# Fitting a Minibinder to an NADP-Binding Protein

The surface this binder covers is a patchwork of loops and helices, with charged and polar groups scattered among aromatic and aliphatic side chains. It belongs to an NADP-binding protein from Dacrymycetaceae, and the sequence shown may be one domain of it.

Target sequence: MAPTVYLVSGTNRGIGLALVTQLATLPETIVFAGTRDPASAKDLHALQSKYPDKVHIVKLTSANKEDNAAAVANIEEVAGRLDVVIANAGISNALYTPLEVPMEAMKEHYEVNVLGPLVLFQNVYPLLQKSTSKPKFAVVSSYVGSIAGGTMVRANSTAYGTSKAAVNWLSAKLYHEYPDLISISFHPGLVDTDMSAYAIARSPEMAHIPMITSEECAKGILNVLETAEKREGEGPKFTNWDGSMSPW

The binder has 67 residues, and at the outset it cannot be placed on the target with confidence.

Starting sequence: SFREVLIELVRDVARDKKIDEAGTKHFIKQVKEGDPKDFYDYFYFLLFVFNNSDDDGDDDGKIRLYQ

A model of the two together, with the target as the first chain:
């Protein structure tokens, strides 16, 4: 049977790398791994060497129209369609209160975290329309962007939080605008790659903080996507990695 | 102290994850001047910085922490 074709952005490390790693092990699955600098993506190249028929590395810089168009052309040539797109690329690098946040930090977070998924959607949508199933467009967002609850987090994440609220709005809009598309937004949880080891070594009481691995997050996201449906009477979903609902 | 833990955590992660020096100094300053009530939130910020995608890097593979 024809394979399921995935595209994941932001795959050099973290959640994106874990997503590609797990997808590479699935039967009847091809994954296009988007990264802004393929030449420096050593872990992706190792995966491609291990799974050469399943892992395809493509240059994909968030919001860059030329990169997005070139990636789509490559995917069309190799696979002819897309079934699932996971817009995972993002930044969170500005710790400022609303009073102090630089405008350039705000603009950069909007470009990467909001325009990134939007430009990606605009470029991949024609290939998603060629899917033989109901295609899926997922964004990796954050609870920090929740208007209902995330604004109470004292992380001074003004740029990140506002950008994730905006991408949540975009995800919900795509759900309504494109009836044949399953558009879904994820909170990835408190994901730790190696940071808890540093913290626990210095302060053992931090071992009680409930964090998950990139592997657990990726597995959860893929499980939710596997069974995602558009059902009568349901609206767009902002869901946690574990399938439970997150407040908008 | 938890303040000291946060500062050393940022230094260790910056070294291993190649966070830029200016961004690292800025975050350490915020932790040194910060209210201890906020320290779990600073820890959560570090999680968000380091667990998101590779689009937050630059051409030399560094994660740029905005100062």
């Amino acid at each position: 049977m024809a394979p399921t074709v995935y595209l994941v952005s932001g795959t050099n490390r973290g959640i994106g790398l874990a997503l590609v790693t797990q997808l590479a092990t699935l039967p009847e699955t091809i994954v296009f791994a988007g990264t802004r600098d393929p030449a420096s993506a050593k872990d992706l190249h190792a995966l491609q060497s291990k799974y050469p028929d399943k892992v395809h590395i493509v240059k994909l810089t968030s919001a860059n129209k030329e990169d997005n168009a070139a990636a789509v052309a490559n995917i069309e040539e190799v696979a002819g369609r897309l079934d699932v797109v996971i817009a995972n690329a993002g930044i969170s690098n500005a710790l400022y209160t609303p009073l102090e946040v630089p405008m350039e930090a705000m603009k950069e977070h909007y470009e990467v975290n909001v325009l990134g998924p939007l430009v990606l959607f605009q470029n991949v949508y024609p290939l998603l329309q060629k899917s033989t199933s109901k295609p899926k467009f997922a964004v990796v967002s954050s609870y920090v962007g929740s208007i209902a609850g995330g604004t109470m987090v004292r992380a001074n994440s003004t740029a990140y939080g506002t950008s994730k609220a905006a991408v949540n709005w975009l995800s919900a809009k795509l759900y309504h605008e494109y009836p044949d598309l399953i558009s879904i937004s994820f909170h990835p949880g408190l994901v730790d790659t190696d940071m808890s080891a540093y913290a626990i070594a210095r302060s053992p009481e931090m071992a009680h903080i409930p964090m998950i691995t990139s592997e657990e997050c990726a597995k959860g996201i893929l499980n939710v996507l596997e069974t995602a449906e558009k059902r009568e009477g349901e609206g767009p979903k902002f869901t946690n990695w574990d399938g439970s609902m997150s407040p908008w | 102290s938890f303040r000291e833990v946060l500062i050393e955590l940022v230094r260790d992660v910056a070294r291993d994850k190649k966070i830029d020096e200016a961004g690292t100094k800025h975050f350490i300053k915020q932790v040194k001047e910060g209210d201890p009530k906020d320290f779990y939130d600073y820890f959560y910020f570090l999680l968000f910085v380091f667990n998101n995608s590779d689009d937050d890097g630059d051409d030399d593979g560094k994660i740029r922490l905005y100062q």

The structures and outcomes described here are computed predictions, plausible but untested by experiment. Each variant is made from the best design so far, called the parent, and all mutations are in the binder.

## The third helix and the loop beyond it

What happens when we combine Tyr44→Phe and Asn52→Glu? The variant ranks better and becomes the parent. Phe44, on helix 3, rests against target Leu190 and Ile209, which plausibly suit a ring without a hydroxyl. In the following loop, Glu52 lies along target Gly90, Ile91 and Ser92 and hydrogen-bonds to Tyr160. Either mutation could account for the gain.

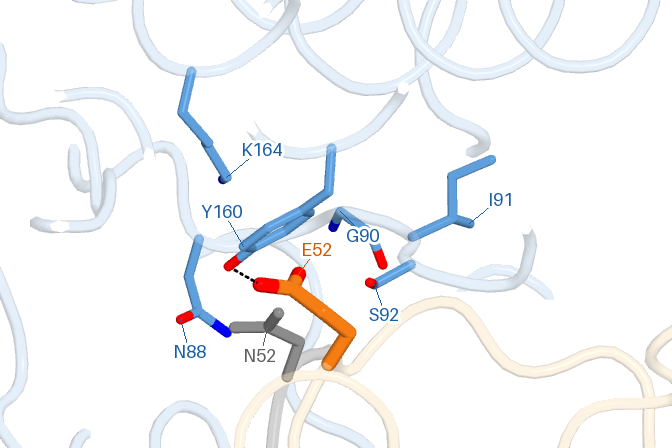
Asn52→Glu, with the old side chain in gray, the new in orange, and target residues including Gly90, Ser92, Tyr160 and Lys164 in blue. Dashes in these pictures mark polar contacts in a single prediction; the discussion ignores those that don't recur across predictions.

How does the new parent respond to Leu46→Phe with Asp54→Lys? The pair is expected to reduce affinity, and the binder's placement becomes uncertain. Leu46 touches target Met195 in the parent, while loop residue Asp54 forms a salt bridge with target Arg36. Lysine would turn that attraction into repulsion, though the bulkier ring at 46 may also contribute.

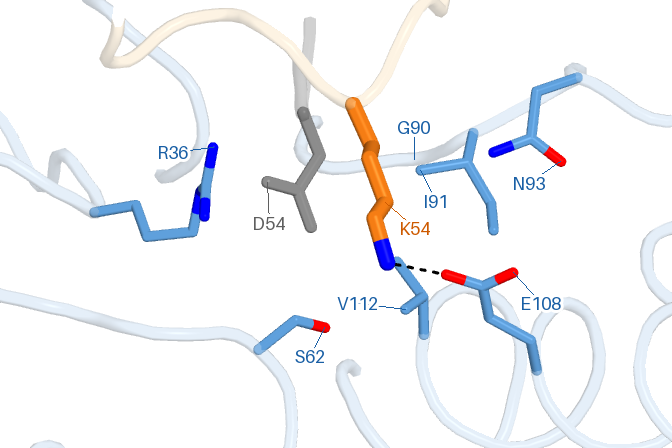
Asp54→Lys beside target Arg36, Ser62 and Gly90.

What about Glu52→Tyr with Lys62→Arg? This is a poorer predicted binder, with no reliable pose. Loop residue Lys62 only grazes target Asp194, and arginine keeps its charge. Suspicion therefore falls on position 52, where a large ring replaces the carboxylate bonded to target Tyr160.

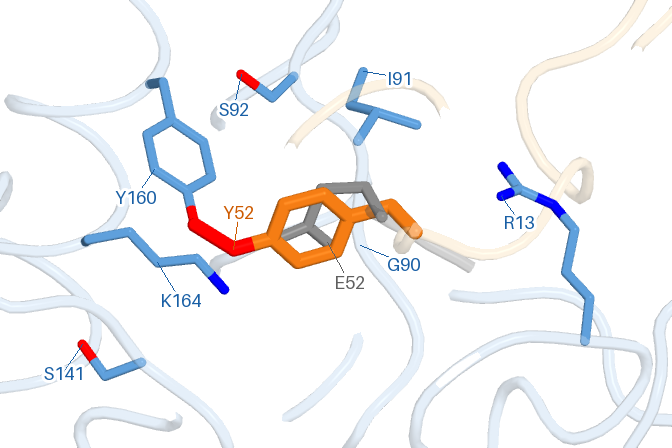
Glu52→Tyr among target Ser92, Tyr160 and Lys164.

## The first helix and the acidic loops

Where do Leu9→Lys and Asp20→Glu take us? The variant ranks far worse and has no dependable placement. In the parent, Leu9 of helix 1 nestles against target Met195 and Tyr198, a hydrophobic patch where a charge is probably costly. Loop residue Asp20 hydrogen-bonds to target Tyr96, and the longer glutamate might misalign that bond.

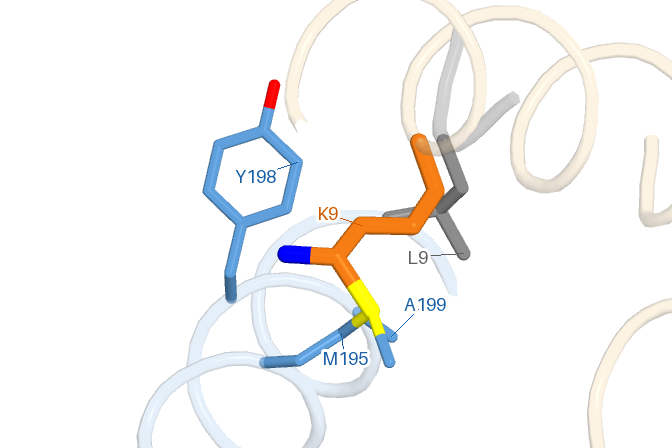
Leu9→Lys facing target Met195, Tyr198 and Ala199.

What should we expect from Asp54→Leu with Asp56→Leu? Together they are predicted to be damaging, leaving the pose unresolved. Both loop aspartates form salt bridges with target Arg36, which leucine cannot do. Lysine and leucine at 54 have now each appeared in a poorer variant, suggesting that this loop benefits from negative charge.

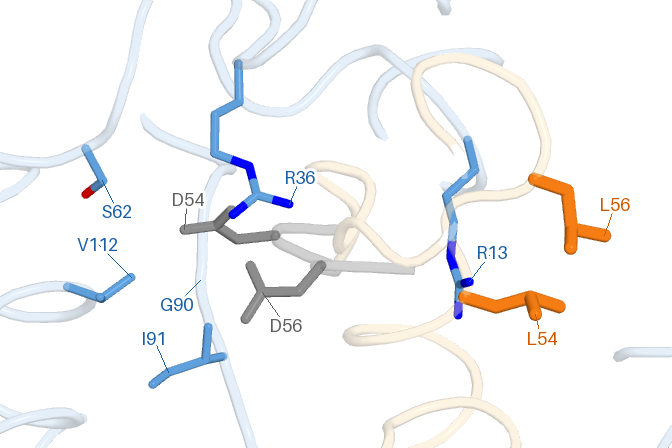
Asp54→Leu and Asp56→Leu, laid onto the parent's pose near target Arg13, Arg36 and Gly90.

## The helical face and its neighbors

How do Asp41→Leu and Tyr42→Phe, side by side on helix 3, fare? They rank worse, with no trustworthy pose. Asp41 contacts target Val153 and hydrogen-bonds to the backbone of Arg154, while Tyr42 leans on target Arg154 and Ala155. Leucine's side chain cannot accept that bond, a plausible cost, although the missing tyrosine hydroxyl may matter too.

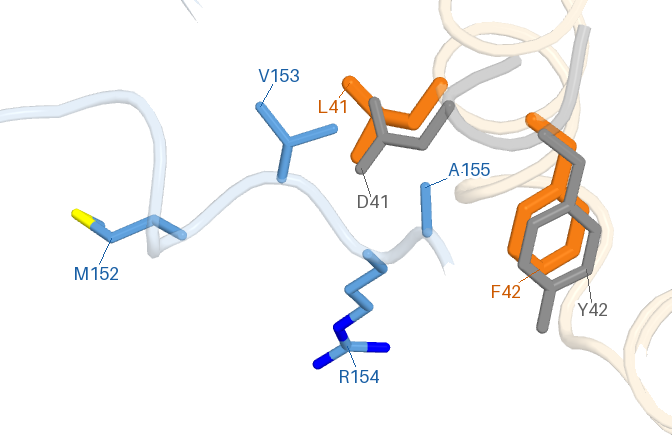
Asp41→Leu and Tyr42→Phe alongside target Val153, Arg154 and Ala155.

What follows from Ile19→Thr with Phe45→Tyr? We get a poorer predicted binder whose position is unclear. The parent's loop residue Ile19 touches target Asn93 and Leu95, and Phe45 sits among target Leu95, Ala155, Asn156, Ser157 and Tyr160. Threonine offers less nonpolar surface, and an added hydroxyl may fit badly in such enclosed surroundings.

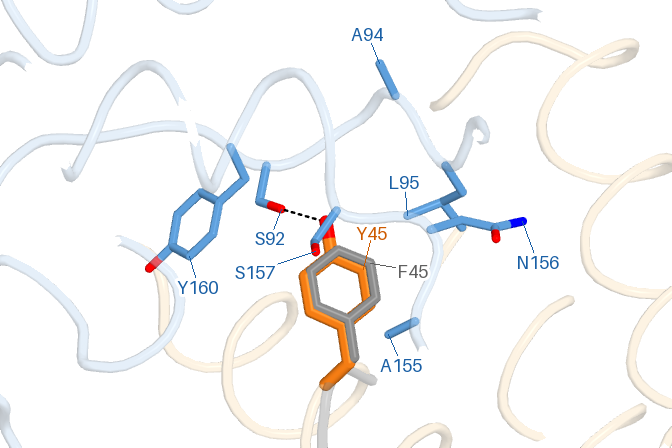
Phe45→Tyr surrounded by target Leu95, Ala155, Ser157 and Tyr160.

And Phe45→Gln with Glu52→Ser? These mutations are expected to reduce affinity, and no clear pose emerges. Both original side chains meet target Tyr160. Glutamine gives up the aromatic face, and serine is probably too short to reproduce glutamate's hydrogen bond.

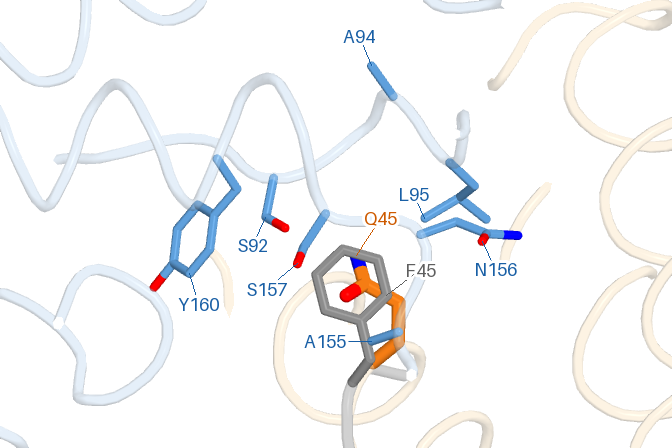
Phe45→Gln near target Leu95, Asn156 and Tyr160.

Which way do His26→Lys and Val49→Asp move the design? It ranks worse and loses its well-defined placement. His26, on helix 2, contacts target Glu100, so lysine looks reasonable there. Val49 rests on target Ser92, and putting a charge on this face of helix 3 may cost more in shed water than it returns.

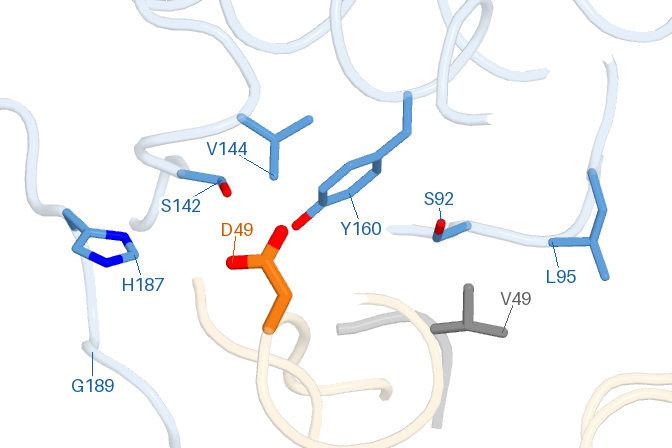
Val49→Asp, laid onto the parent's pose near target Ser92, Leu95 and Tyr160.

What is the effect of Phe2→His with Phe43→Leu? The combination is predicted to be damaging, with the pose left in doubt. Both parental rings touch target Met206, and Phe43 also reaches Met195, Ser196 and Ala199. Methionine packs well against aromatic rings, so a more polar ring and a smaller side chain probably cover this patch less well.

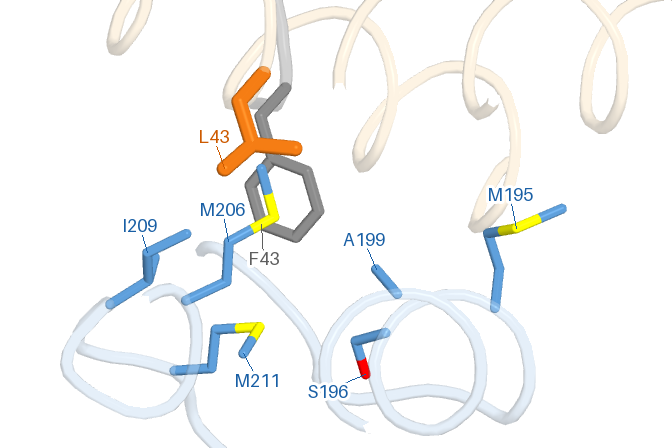
Phe43→Leu among target Met195, Ala199, Met206 and Ile209.

## The center of the interface and its edges

What do Phe48→Ile and Tyr66→Pro bring? The variant is a far better predicted binder, and both mutations carry forward. On helix 3, Phe48 contacts target Val144, His187 and Leu190, whereas Ile48 meets Tyr160. In the tail, Tyr66 merely brushes target Tyr198, whereas the Pro66 backbone hydrogen-bonds to Arg202.

Elsewhere, binder Phe44 trades target Ile209 for Val144, Asp20 and Ala22 settle against target Tyr96, and Phe43 leaves target Ala199. The smaller isoleucine may let the helix seat better, and proline may steady the tail, but their shares cannot be separated.

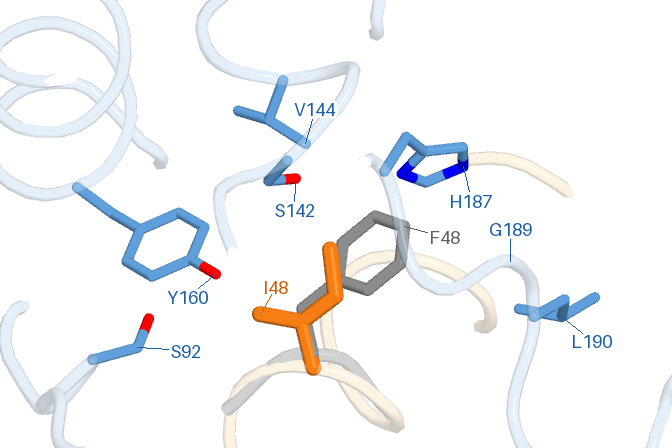
Phe48→Ile amid target Val144, Tyr160, His187 and Leu190.

How does this parent take Phe44→Trp with Glu52→Phe? The result ranks worse. Phe44 touches target Val144, Val153, His187 and Leu190, but tryptophan keeps only Leu190. Phe52 loses the hydrogen bond to target Tyr160 and just skims that residue, Ile15 and Pro188. Larger rings apparently fit these sites less closely.

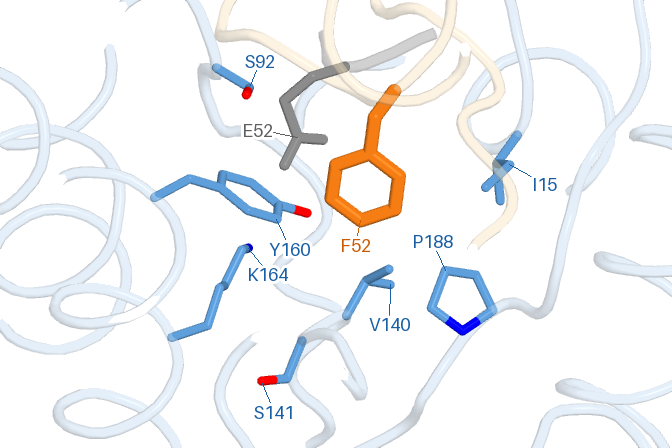
Glu52→Phe near target Ile15, Tyr160, Lys164 and Pro188.

What if we try His26→Gln with Val49→Thr? The pair is expected to enhance affinity and joins the parent. Threonine, shaped much like valine, stays against target Ser92 and adds a hydrogen bond to it, without the charge aspartate brings. Gln26 still touches target Glu100 but gives up histidine's hydrogen bond to it and contact with Tyr96.

Nearby, binder Phe45 takes over from Phe44 at target Val144, and Asn51 and Ser53 gain contacts with target Val191 and Asn88, respectively. Threonine offers the readier explanation, but no variant tests it alone.

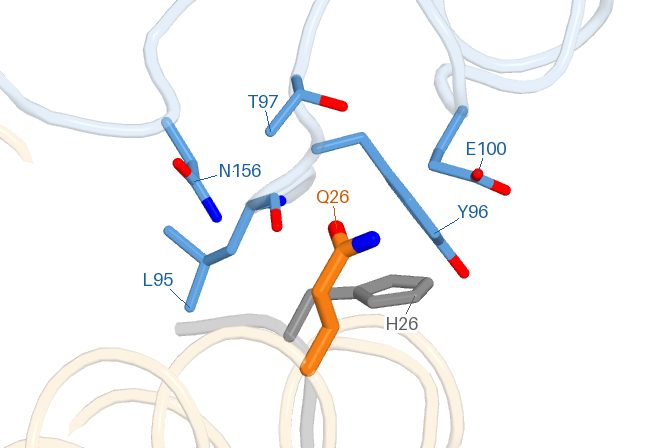
His26→Gln beside target Tyr96 and Glu100.

## Aromatic side chains on the second and third helices

How do Tyr42→Phe and Phe45→Met compare with this parent? They make a poorer predicted binder. Phe42 keeps tyrosine's contacts with target Arg154 and Ala155. Met45 retains much of the old ring's neighborhood but loses target Val144 and Asn156, suggesting that a flexible chain fills this site less completely.

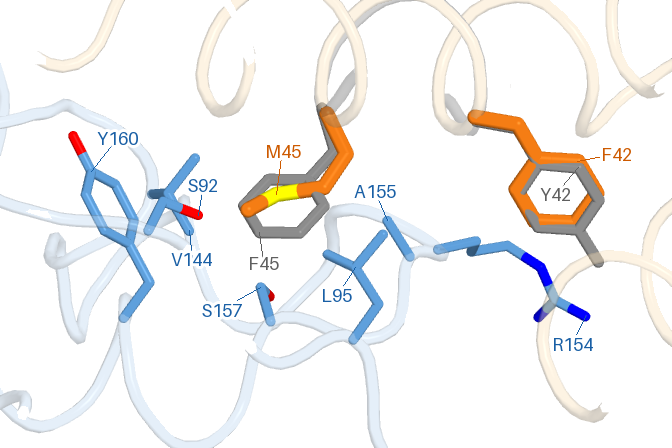
Phe45→Met and Tyr42→Phe with target Leu95, Val144, Arg154 and Tyr160.

What changes when Phe45→Met comes with Gly34→Ala instead? This variant also ranks worse than the parent. Loop position 34 makes no lasting target contact as either residue. Met45 now misses target Leu95, Asn156 and Tyr160. The shared methionine is the likely liability, although it always arrives with a second mutation.

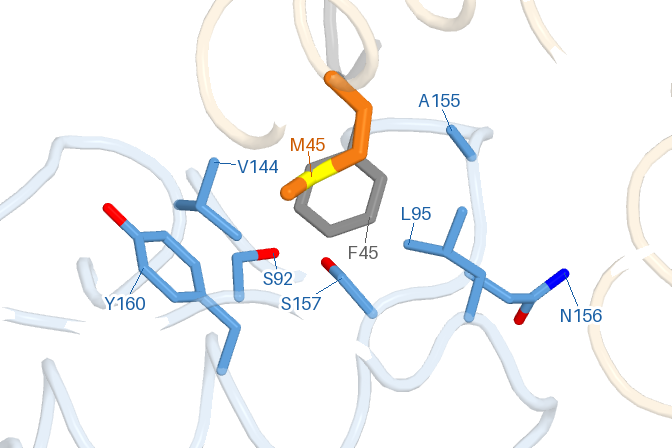
Phe45→Met among target Leu95, Val144, Asn156 and Tyr160.

What comes of Ser1→His with Phe27→Leu? These mutations are predicted to be damaging. Position 1 hardly reaches target Ser203 either way. On helix 2, Phe27 spans target Leu95 and Asn156, while leucine reaches only Leu95. Binder Glu52 also loses contact with target Ser92 and a salt bridge to Lys164, so a wider shift may outweigh the contacts gained elsewhere.

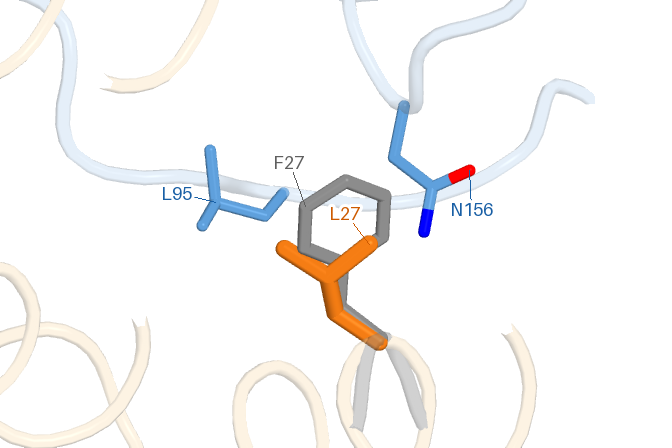
Phe27→Leu next to target Leu95 and Asn156.

Where would you place Asp38→Glu with Phe50→Tyr, both on helix 3? The variant ranks worse. Glu38 preserves the salt bridge to target Arg154, and Tyr50 keeps the packing against target Thr193 and Met195 and the backbone hydrogen bond to Arg13. These local contacts do not explain the result. Changes elsewhere are mixed, including loss of the backbone hydrogen bond from binder Ile63 to target Asp194.

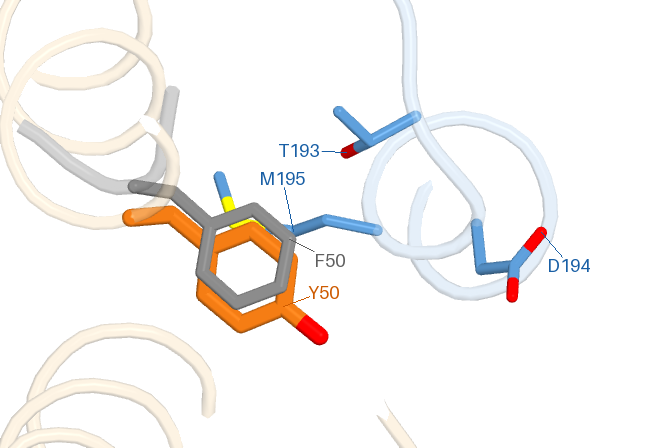
Phe50→Tyr beside target Thr193, Asp194 and Met195.

## The whole interface

The best design combines Tyr44→Phe, Asn52→Glu, Phe48→Ile, Tyr66→Pro, His26→Gln and Val49→Thr. It ranks far better than the start, and its interface is confidently predicted.

Final sequence: SFREVLIELVRDVARDKKIDEAGTKQFIKQVKEGDPKDFYDYFFFLLITFNESDDDGDDDGKIRLPQ

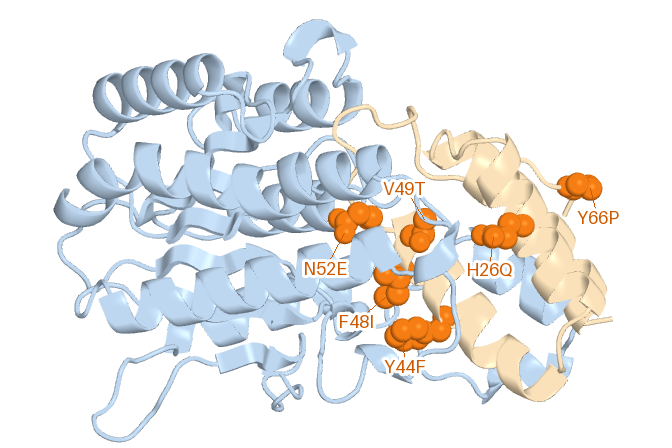
The final complex, with the target in pale blue, the binder in pale orange, and side chains that differ from the start as orange spheres.

So what does this target want? Because the mutations come in pairs, the preferences at single positions remain inferences. The predictions favor a hydrophobic face on helix 3: binder Phe43 against target Met195 and Met206, Phe44 against Val153 and Leu190, Phe45 between Leu95 and Tyr160, and a branched Ile48 beside Tyr160. Binder Phe2, Leu9 and Phe27 extend that nonpolar coverage from the other helices.

Around this core, they favor closely matched polar groups. Binder Glu52 pairs with target Tyr160 and Lys164, Thr49 with Ser92, Asp38 and Asp41 with Arg154, and the acidic loop with Arg36, through Asp56 in the final model. A tail containing Pro66 offers its backbone to target Arg202.

The predictions argue against adding charge at binder positions 9 or 49, removing the acids at 41, 52, 54 and 56, enlarging Phe44 to tryptophan, or trading the rings at 27, 43 and 45 for nonaromatic side chains. Even an added hydroxyl on Phe45 or Phe50 appears only in poorer predicted binders.